# Substitutions in a minibinder against a bacterial zinc-binding protein

The target is a bacterial zinc-binding protein.

Target sequence: MPKNNLPLVYSCSGCSSAAQTANMIAIKMDREEIAEMSCIAGVGGDVKPLVKTAKSGRNIIAIDGCPLACCKNCLDRHEVKPKHHFVLSDFEVQKIMGEDPNPDQYASCYNKILELIK

Starting binder sequence: GSVRVRLDSGKVVLAEILSEEQMGSHIIWFVLVEGRHMSLVYDKRRATLKLLFQNEVLYSATSEKARRLARRLQAQ

Co-folded model of the target and the binder:
């Protein structure tokens, strides 16, 4: 079992194109070993081991699709403050219900986030 | 691998390929160009290839030029 000193990444889980883009970015960060993705639903649902992970003192990257900031609000319930909080609507990622993520927006936003968390 | 790309300015840059993803009819190569994170995005249906940096398109190709360059990228 690998010891992981990577930052944790959480994403919102909504169905809009922006929320799905946030999820894709978090997954890619995990796949590329830039961060370890953890379960925001577990934090929001007060699941003890997942809350304990969120409170571990590791740097946290929180990615929300829109200003409602569901991911950040889940962390706020447990007084966990992310080191980085990104709201993709601020990155010109359009929130469109019923649409899949736009490849150009996904790629551009992922690269912008990588530059900002350096 | 790496691929050389001639920008619209005439400058030739080296794009170091970090990863490749398929996303529907698109292929995305995440690249490093002069120390910066960028992406080459190929739309198979429209036969367009773009080099994206943030929100800017630094290079684009269409039709056979795009298909030829995409094939070279996939061979990396």
């Amino acid at each position: 079992m690998p010891k992981n000193n990577l930052p944790l990444v959480y994403s919102c889980s909504g169905c809009s194109s922006a929320a799905q883009t946030a999820n894709m970015i978090a997954i890619k960060m995990d796949r590329e070993e830039i961060a370890e993705m953890s379960c925001i639903a577990g934090v929001g649902g007060d699941v003890k081991p997942l809350v304990k992970t969120a409170k571990s003192g590791r740097n946290i990257i929180a990615i929300d699709g829109c200003p409602l900031a569901c991911c950040k609000n889940c962390l706020d319930r447990h007084e966990v403050k992310p080191k980085h909080h990104f709201v993709l609507s601020d990155f010109e990622v359009q929130k469109i219900m019923g649409e899949d993520p736009n490849p150009d927006q996904y790629a551009s936003c992922y690269n912008k986030i990588l530059e900002l968390i350096k | 691998g790496s691929v050389r790309v001639r920008l619209d300015s005439g400058k030739v840059v080296l794009a170091e390929i970090l990863s490749e993803e398929q996303m529907g009819s698109h292929i995305i190569w995440f690249v490093l160009v002069e120390g910066r994170h960028m992406s080459l995005v190929y739309d198979k249906r429209r036969a367009t290839l773009k080099l994206l940096f943030q929100n800017e398109v630094l290079y684009s190709a269409t039709s056979e030029k795009a298909r030829r360059l995409a094939r070279r990228l996939q061979a990396q």

Every structure and outcome here is a computed prediction about the interface, not a laboratory measurement.

## Variant 1

The binder with Ser19 to Tyr and His26 to Trp is expected to bind more weakly than the starting design, the current lead. In the lead, Ser19 hydrogen-bonds to target Lys28 and His26 rests against target Pro103. The larger rings may crowd these sites, but the variant has no reliable placement to show which is responsible.

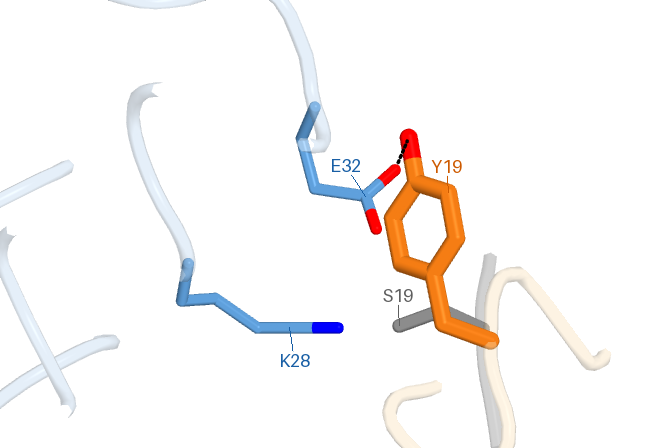
Ser19 to Tyr near target Lys28 and Glu32, with the old side chain gray, the new one orange and target residues blue. In every panel, a dashed line is a polar contact in that particular model; the text goes by what most predictions agree on, which may be fewer bonds.

## Variant 2

This variant carries Ser19 to Gln, Ile28 to Trp and His37 to Tyr; predicted affinity decreases relative to the current lead. Binder Ile28 fits against target Pro103, Tyr106 and Ala107, while binder His37 lies along target Asn111, Leu114 and Glu115. Tryptophan may be too bulky, though the uncertain complex leaves all three substitutions suspect.

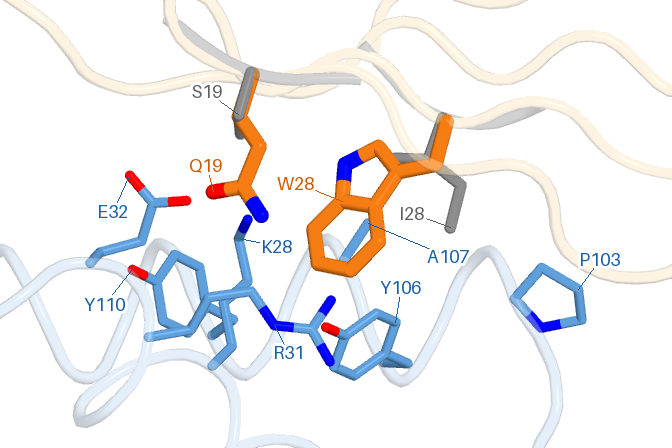
Ile28 to Trp and Ser19 to Gln, overlaid on the lead's pose, near target Lys28, Pro103, Tyr106 and Ala107.

## Variant 3

With Ile28 to Val and Phe30 to Trp, modelled affinity stays about where it was. On binder strand 3, the shorter valine only grazes target Ala107. Tryptophan keeps the phenylalanine's contacts with target Lys28, Tyr106, Ala107 and Tyr110 and adds Asn111, while binder Ser19 loses its hydrogen bond. Gains and losses may cancel, and neither substitution is kept.

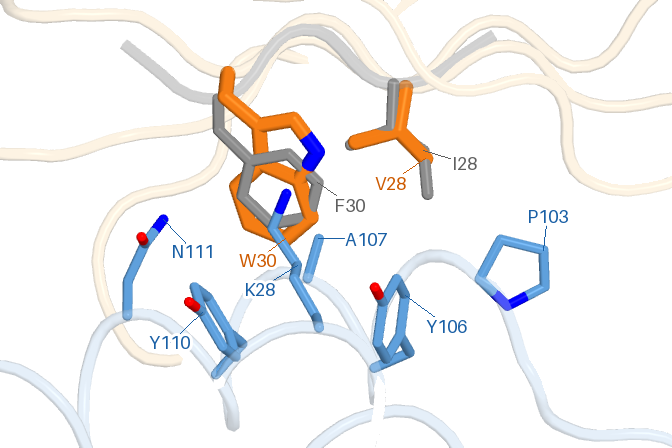
Phe30 to Trp and Ile28 to Val beside target Pro103, Tyr106, Ala107 and Tyr110.

## Variant 4

The variant combining Ser19 to Tyr, Met23 to Arg and Asn55 to Arg is predicted to bind more weakly than the current lead. Binder Met23 nestles among target Met24, Pro101, Pro103 and Tyr106, and binder Asn55 hydrogen-bonds to target Glu92 and Lys112. A charge probably suits the largely nonpolar Met23 site poorly, but no dependable structure confirms this.

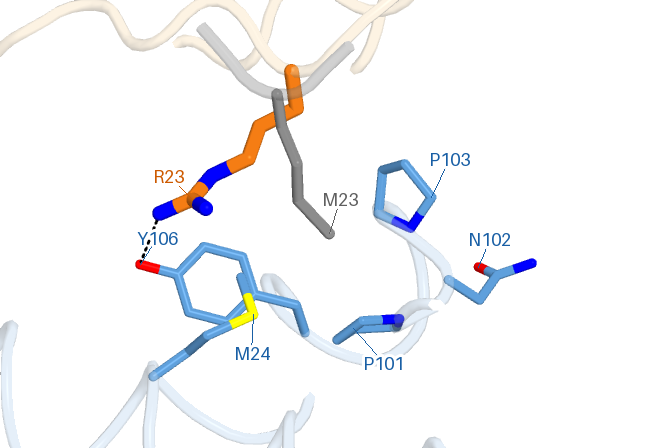
Met23 to Arg among target Met24, Pro101, Pro103 and Tyr106.

## Variant 5

The binder takes Met23 to Leu, His26 to Leu and Phe30 to Lys; computed affinity drops below the current lead's. The original side chains together cover the target surface around Pro103, Tyr106 and Tyr110. Branched leucines and a charged lysine could disturb that fit, although their own contacts are unresolved.

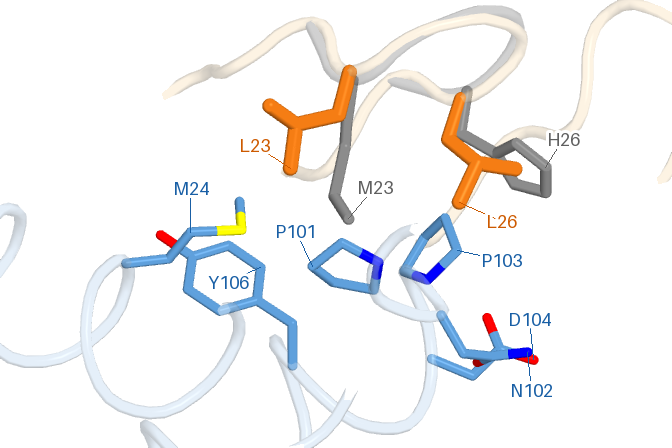
Met23 to Leu and His26 to Leu, overlaid on the lead's pose, near target Met24, Pro103 and Tyr106.

## Variant 6

With Phe30 to Ile, predicted affinity is essentially unchanged, and the current lead stays. Isoleucine retains only target Tyr110 from the ring's partners. Binder Ser39 gains packing and a hydrogen bond with target Ala107, and the backbone bond to target Asn111 passes from binder Met38 to Leu52. These adjustments may compensate for the missing ring.

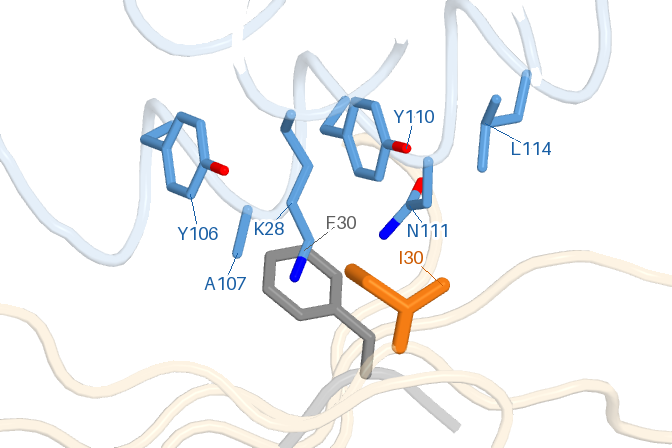
Phe30 to Ile beside target Lys28, Tyr106, Ala107 and Tyr110.

## Variant 7

The Phe30 to Lys variant is expected to bind more weakly than the current lead. It cannot be placed on the target with confidence. Since isoleucine is tolerated here, losing the ring is an incomplete explanation; repulsion between the new positive charge and target Lys28 is plausible.

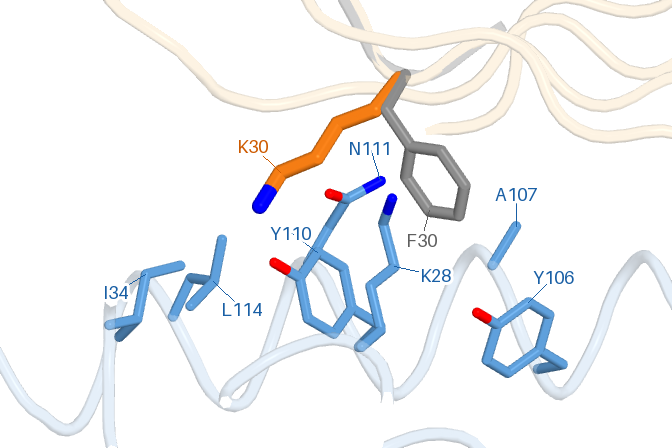
Phe30 to Lys, superimposed on the lead's pose, near target Lys28, Tyr106 and Tyr110.

## Variant 8

This variant pairs Met23 to Asp with Phe30 to Glu; modelled affinity decreases against the current lead. Carboxylates replace nonpolar side chains that both touch target Tyr106, and the binding arrangement becomes uncertain. Short, charged aspartate seems a poor match for target Met24, Pro101 and Pro103, but this pair alone cannot assign the loss.

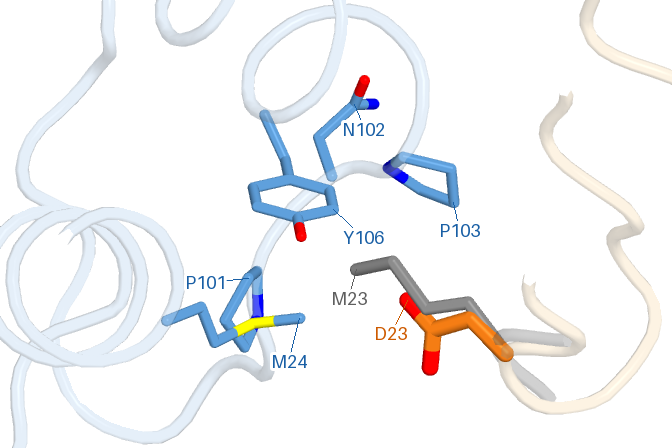
Met23 to Asp, superimposed on the lead's pose, near target Met24, Pro101, Pro103 and Tyr106.

## Variant 9

With Val41 to Leu, the binder's predicted affinity falls. Val41, on strand 4, only brushes target Pro103, Asp104 and Ala107, yet the leucine variant finds no convincing placement. Light contact need not mean spare room: the longer side chain may hold the binder's sheet away from the target helix.

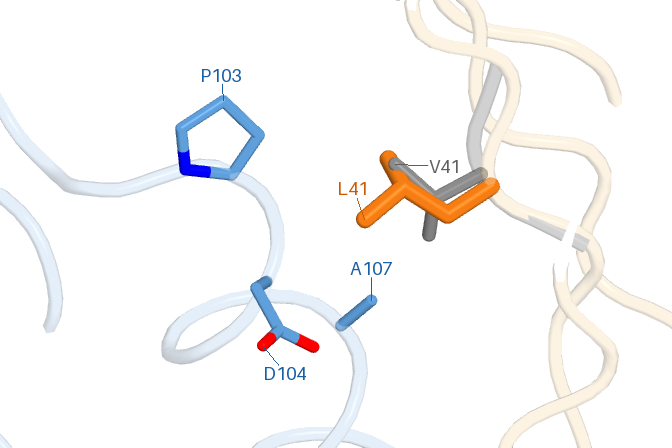
Val41 to Leu facing target Pro103, Asp104 and Ala107.

## Variant 10

The variant with Ser19 to Ala, Met23 to Phe and Ser39 to Phe is expected to bind less well than the current lead. It removes the serine hydroxyls that bond to target Lys28 and Asn111, and swaps flexible methionine for a rigid ring. Without a trustworthy complex, lost hydrogen bonds and crowding both remain possible causes.

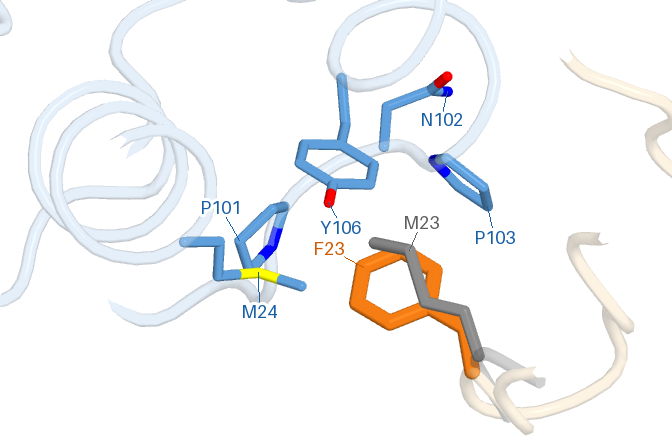
Met23 to Phe among target Met24, Pro101, Pro103 and Tyr106.

## Variant 11

The binder takes Ser19 to Arg and Ser39 to Met; computed affinity declines relative to the current lead. The new contacts are uncertain. Arginine would put a positive charge near target Lys28, and methionine lacks the hydroxyl that bonds to target Asn111, so either could contribute.

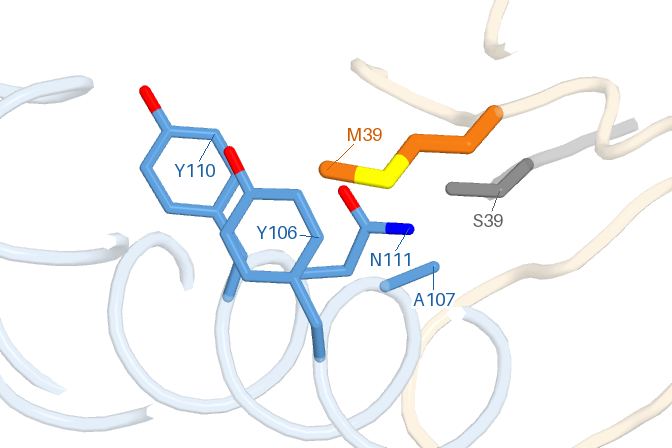
Ser39 to Met beside target Ala107, Tyr110 and Asn111.

## Variant 12

With Met23 to Tyr, modelled affinity falls. This substitution alone is enough to leave the complex poorly defined. Methionine can bend to follow target Met24, Pro101, Pro103 and Tyr106, which a broad, rigid phenol ring probably cannot.

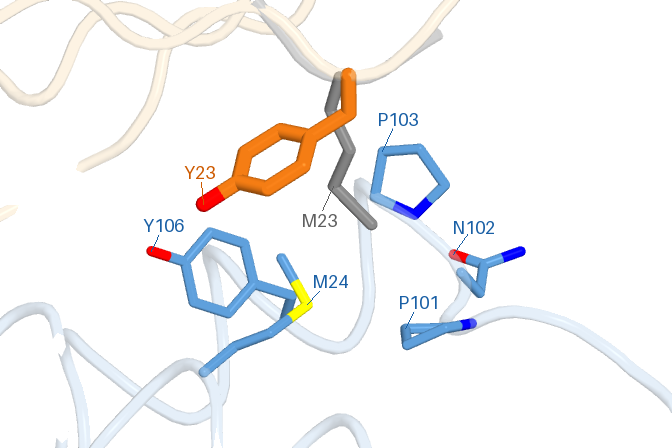
Met23 to Tyr, overlaid on the lead's pose, near target Met24, Pro101, Pro103 and Tyr106.

## Variant 13

The Phe30 to Glu variant is predicted to bind more strongly and becomes the current lead. Glutamate packs only against target Tyr110. Binder Ser39 gains packing against target Ala107 and a hydrogen bond to its backbone, and binder Leu52 replaces Met38 in bonding to target Asn111.

Isoleucine produces similar shifts without a gain, so contacts do not fully explain this; a negative charge near target Lys28 may help. The result also points to Met23 to Asp as the liability in variant 8.

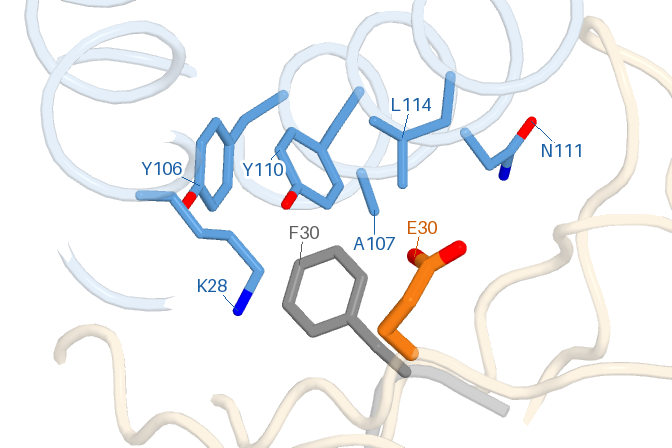
Phe30 to Glu beside target Lys28, Ala107, Tyr110 and Asn111.

## Variant 14

This variant adds Gln54 to Gly and Lys65 to Arg; predicted affinity increases greatly, and both join Glu30 in the current lead. Binder loop position 54 gives up packing against target Lys112, keeps a backbone bond to Asn111 and adds one to Ser108. Binder Asn55 also gains hydrogen bonds to target Ser108.

Glycine's flexibility may let the loop settle against the target helix. Neither residue at binder helix position 65 makes lasting target contact, but that substitution is not tested alone.

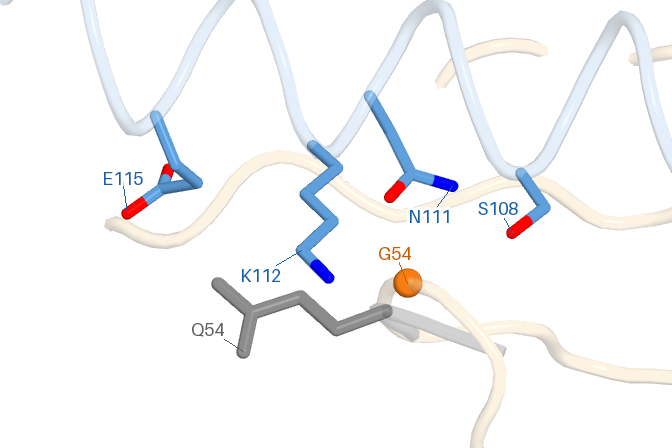
Gln54 to Gly near target Ser108, Asn111 and Lys112.

## Variant 15

With Ser19 to Tyr and Met23 to Gln, computed affinity falls far below the current lead's. No reliable complex emerges. Tyrosine may disrupt the hydrogen bond to target Lys28, while glutamine, though close to methionine in length, would bring a polar amide against target Met24, Pro101 and Pro103.

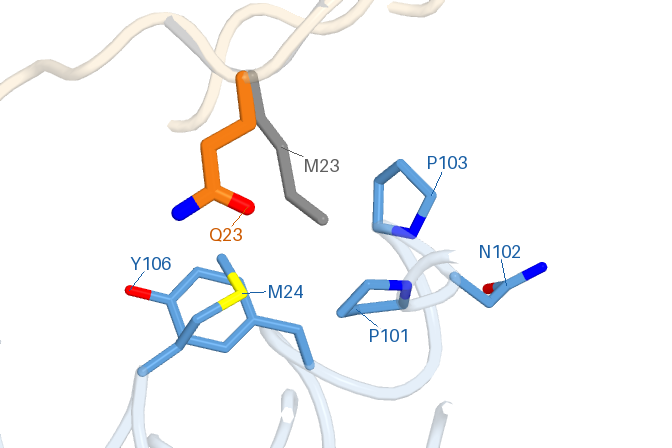
Met23 to Gln, overlaid on the lead's pose, near target Met24, Pro101, Pro103 and Tyr106.

## Variant 16

The His37 to Ser and Lys50 to Glu variant is expected to bind far more weakly than the current lead. Serine is probably too short to reproduce histidine's packing against target Asn111, Leu114 and Glu115. Glutamate would turn binder Lys50's salt bridge with target Asp104 into repulsion. The variant's placement is uncertain, and the effects cannot be separated.

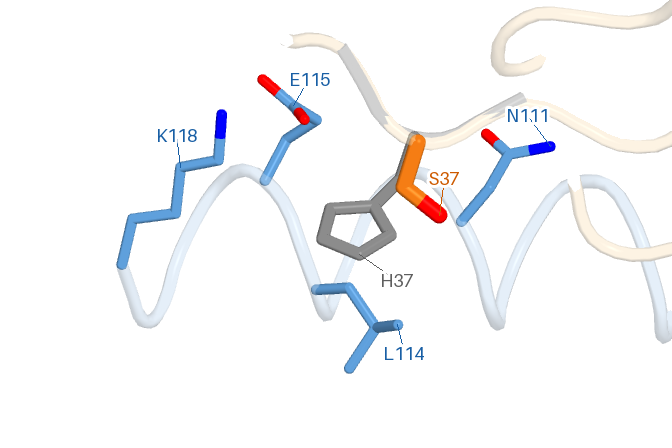
His37 to Ser, superimposed on the lead's pose, near target Asn111, Leu114 and Glu115.

## Variant 17

The binder takes Glu30 to Phe, Leu40 to Phe and Gly54 to Tyr; modelled affinity increases, making this the current lead, with Arg65 retained. Phe30 again spans target Lys28, Tyr106, Ala107 and Tyr110. Tyr54 loses the backbone bond to target Asn111 but keeps that to Ser108 and lies against Lys112 and Glu115. Binder His37 gains a hydrogen bond to target Glu115.

Binder position 40 has no persistent target contact before or after. The gain belongs to the combination and does not show that phenylalanine beats glutamate at position 30.

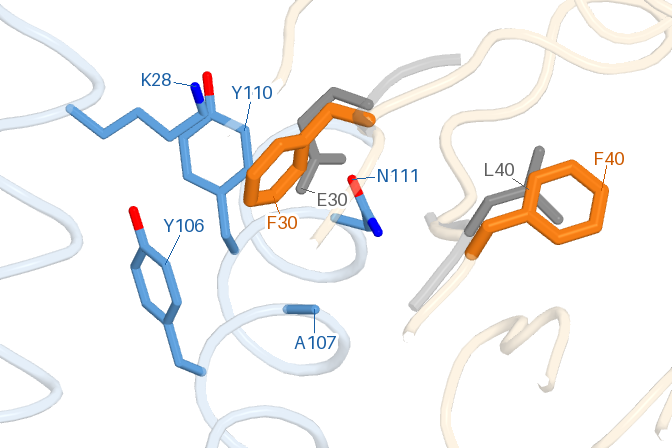
Glu30 to Phe and Leu40 to Phe, with target Lys28, Tyr106, Ala107 and Tyr110.

## Variant 18

With Met23 to Ser and Asn55 to Arg, predicted affinity falls. Serine gives up methionine's packing against target Met24 and Pro101 and only skims Pro103. Arginine makes fuller contact with target Glu92, but binder Tyr54 loses its contact with target Glu115. The lost packing appears to outweigh the gain.

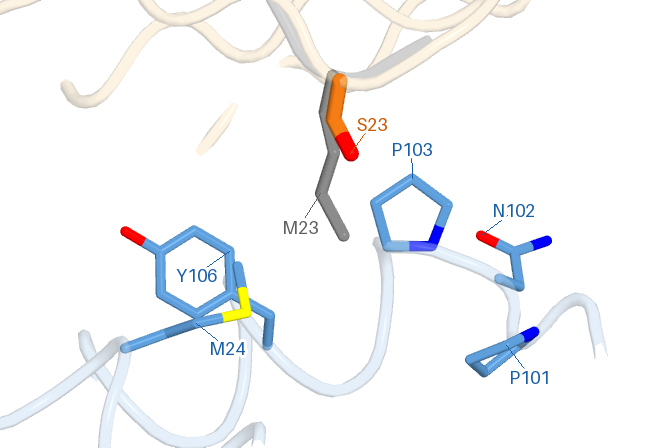
Met23 to Ser among target Met24, Pro101, Pro103 and Tyr106.

## Variant 19

The variant with Glu21 to Asp, Met38 to Leu and Tyr54 to Arg is expected to bind far more weakly than the current lead. Aspartate preserves the salt bridge to target Lys28 and hydrogen bond to Tyr106, and leucine preserves the backbone bond to target Asn111.

Arginine, however, loses tyrosine's packing against target Lys112 and Glu115. Binder His37 loses contact with target Leu114 and its backbone bond to Glu115, and binder Gly35 its bond to target Lys118. The hold on this end of the helix seems to loosen, though no single substitution can be blamed.

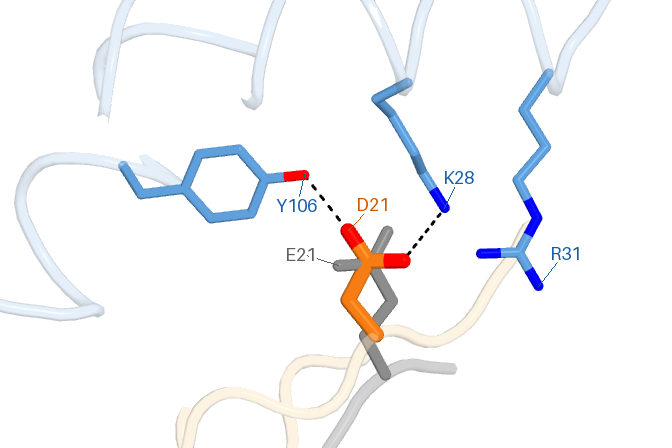
Glu21 to Asp beside target Lys28, Arg31 and Tyr106.

## The final lead and what the target wants

Variant 17 is the best overall, with far stronger predicted binding than the start. Its net substitutions are Leu40 to Phe, Gln54 to Tyr and Lys65 to Arg.

Final binder sequence: GSVRVRLDSGKVVLAEILSEEQMGSHIIWFVLVEGRHMSFVYDKRRATLKLLFYNEVLYSATSERARRLARRLQAQ

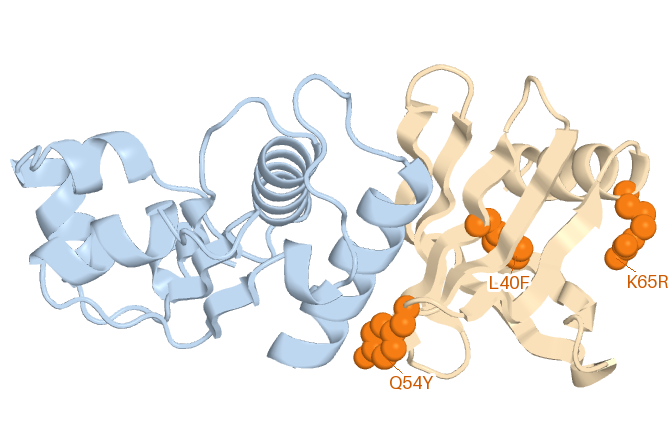
The final complex, with the target pale blue, the binder pale orange and side chains that differ from the start as orange spheres.

The predictions favor a binder sheet lying along the target helix from Pro103 to Glu115. At one end, they favor flexible, nonpolar Met23 against target Met24, Pro101 and Pro103, supported by binder His26 and Ile28. At the other, binder His37 covers target Asn111 and Leu114 and bonds to Glu115. Binder Ser19 and acidic Glu21 engage target Lys28, small Ser39 bonds to target Asn111, and basic Lys50 pairs with target Asp104.

Binder position 30 accepts aromatic, branched or acidic side chains. At loop position 54, the favored combinations contain glycine or tyrosine, with a backbone bond to target Ser108.

The predictions disfavor lysine at binder position 30, leucine at 41 and tyrosine at 23. Every other variant replacing Met23 also fares worse, as do those replacing Ser19, His37, Ser39 or Lys50, or placing arginine at 54 or 55, although that evidence comes from combined substitutions.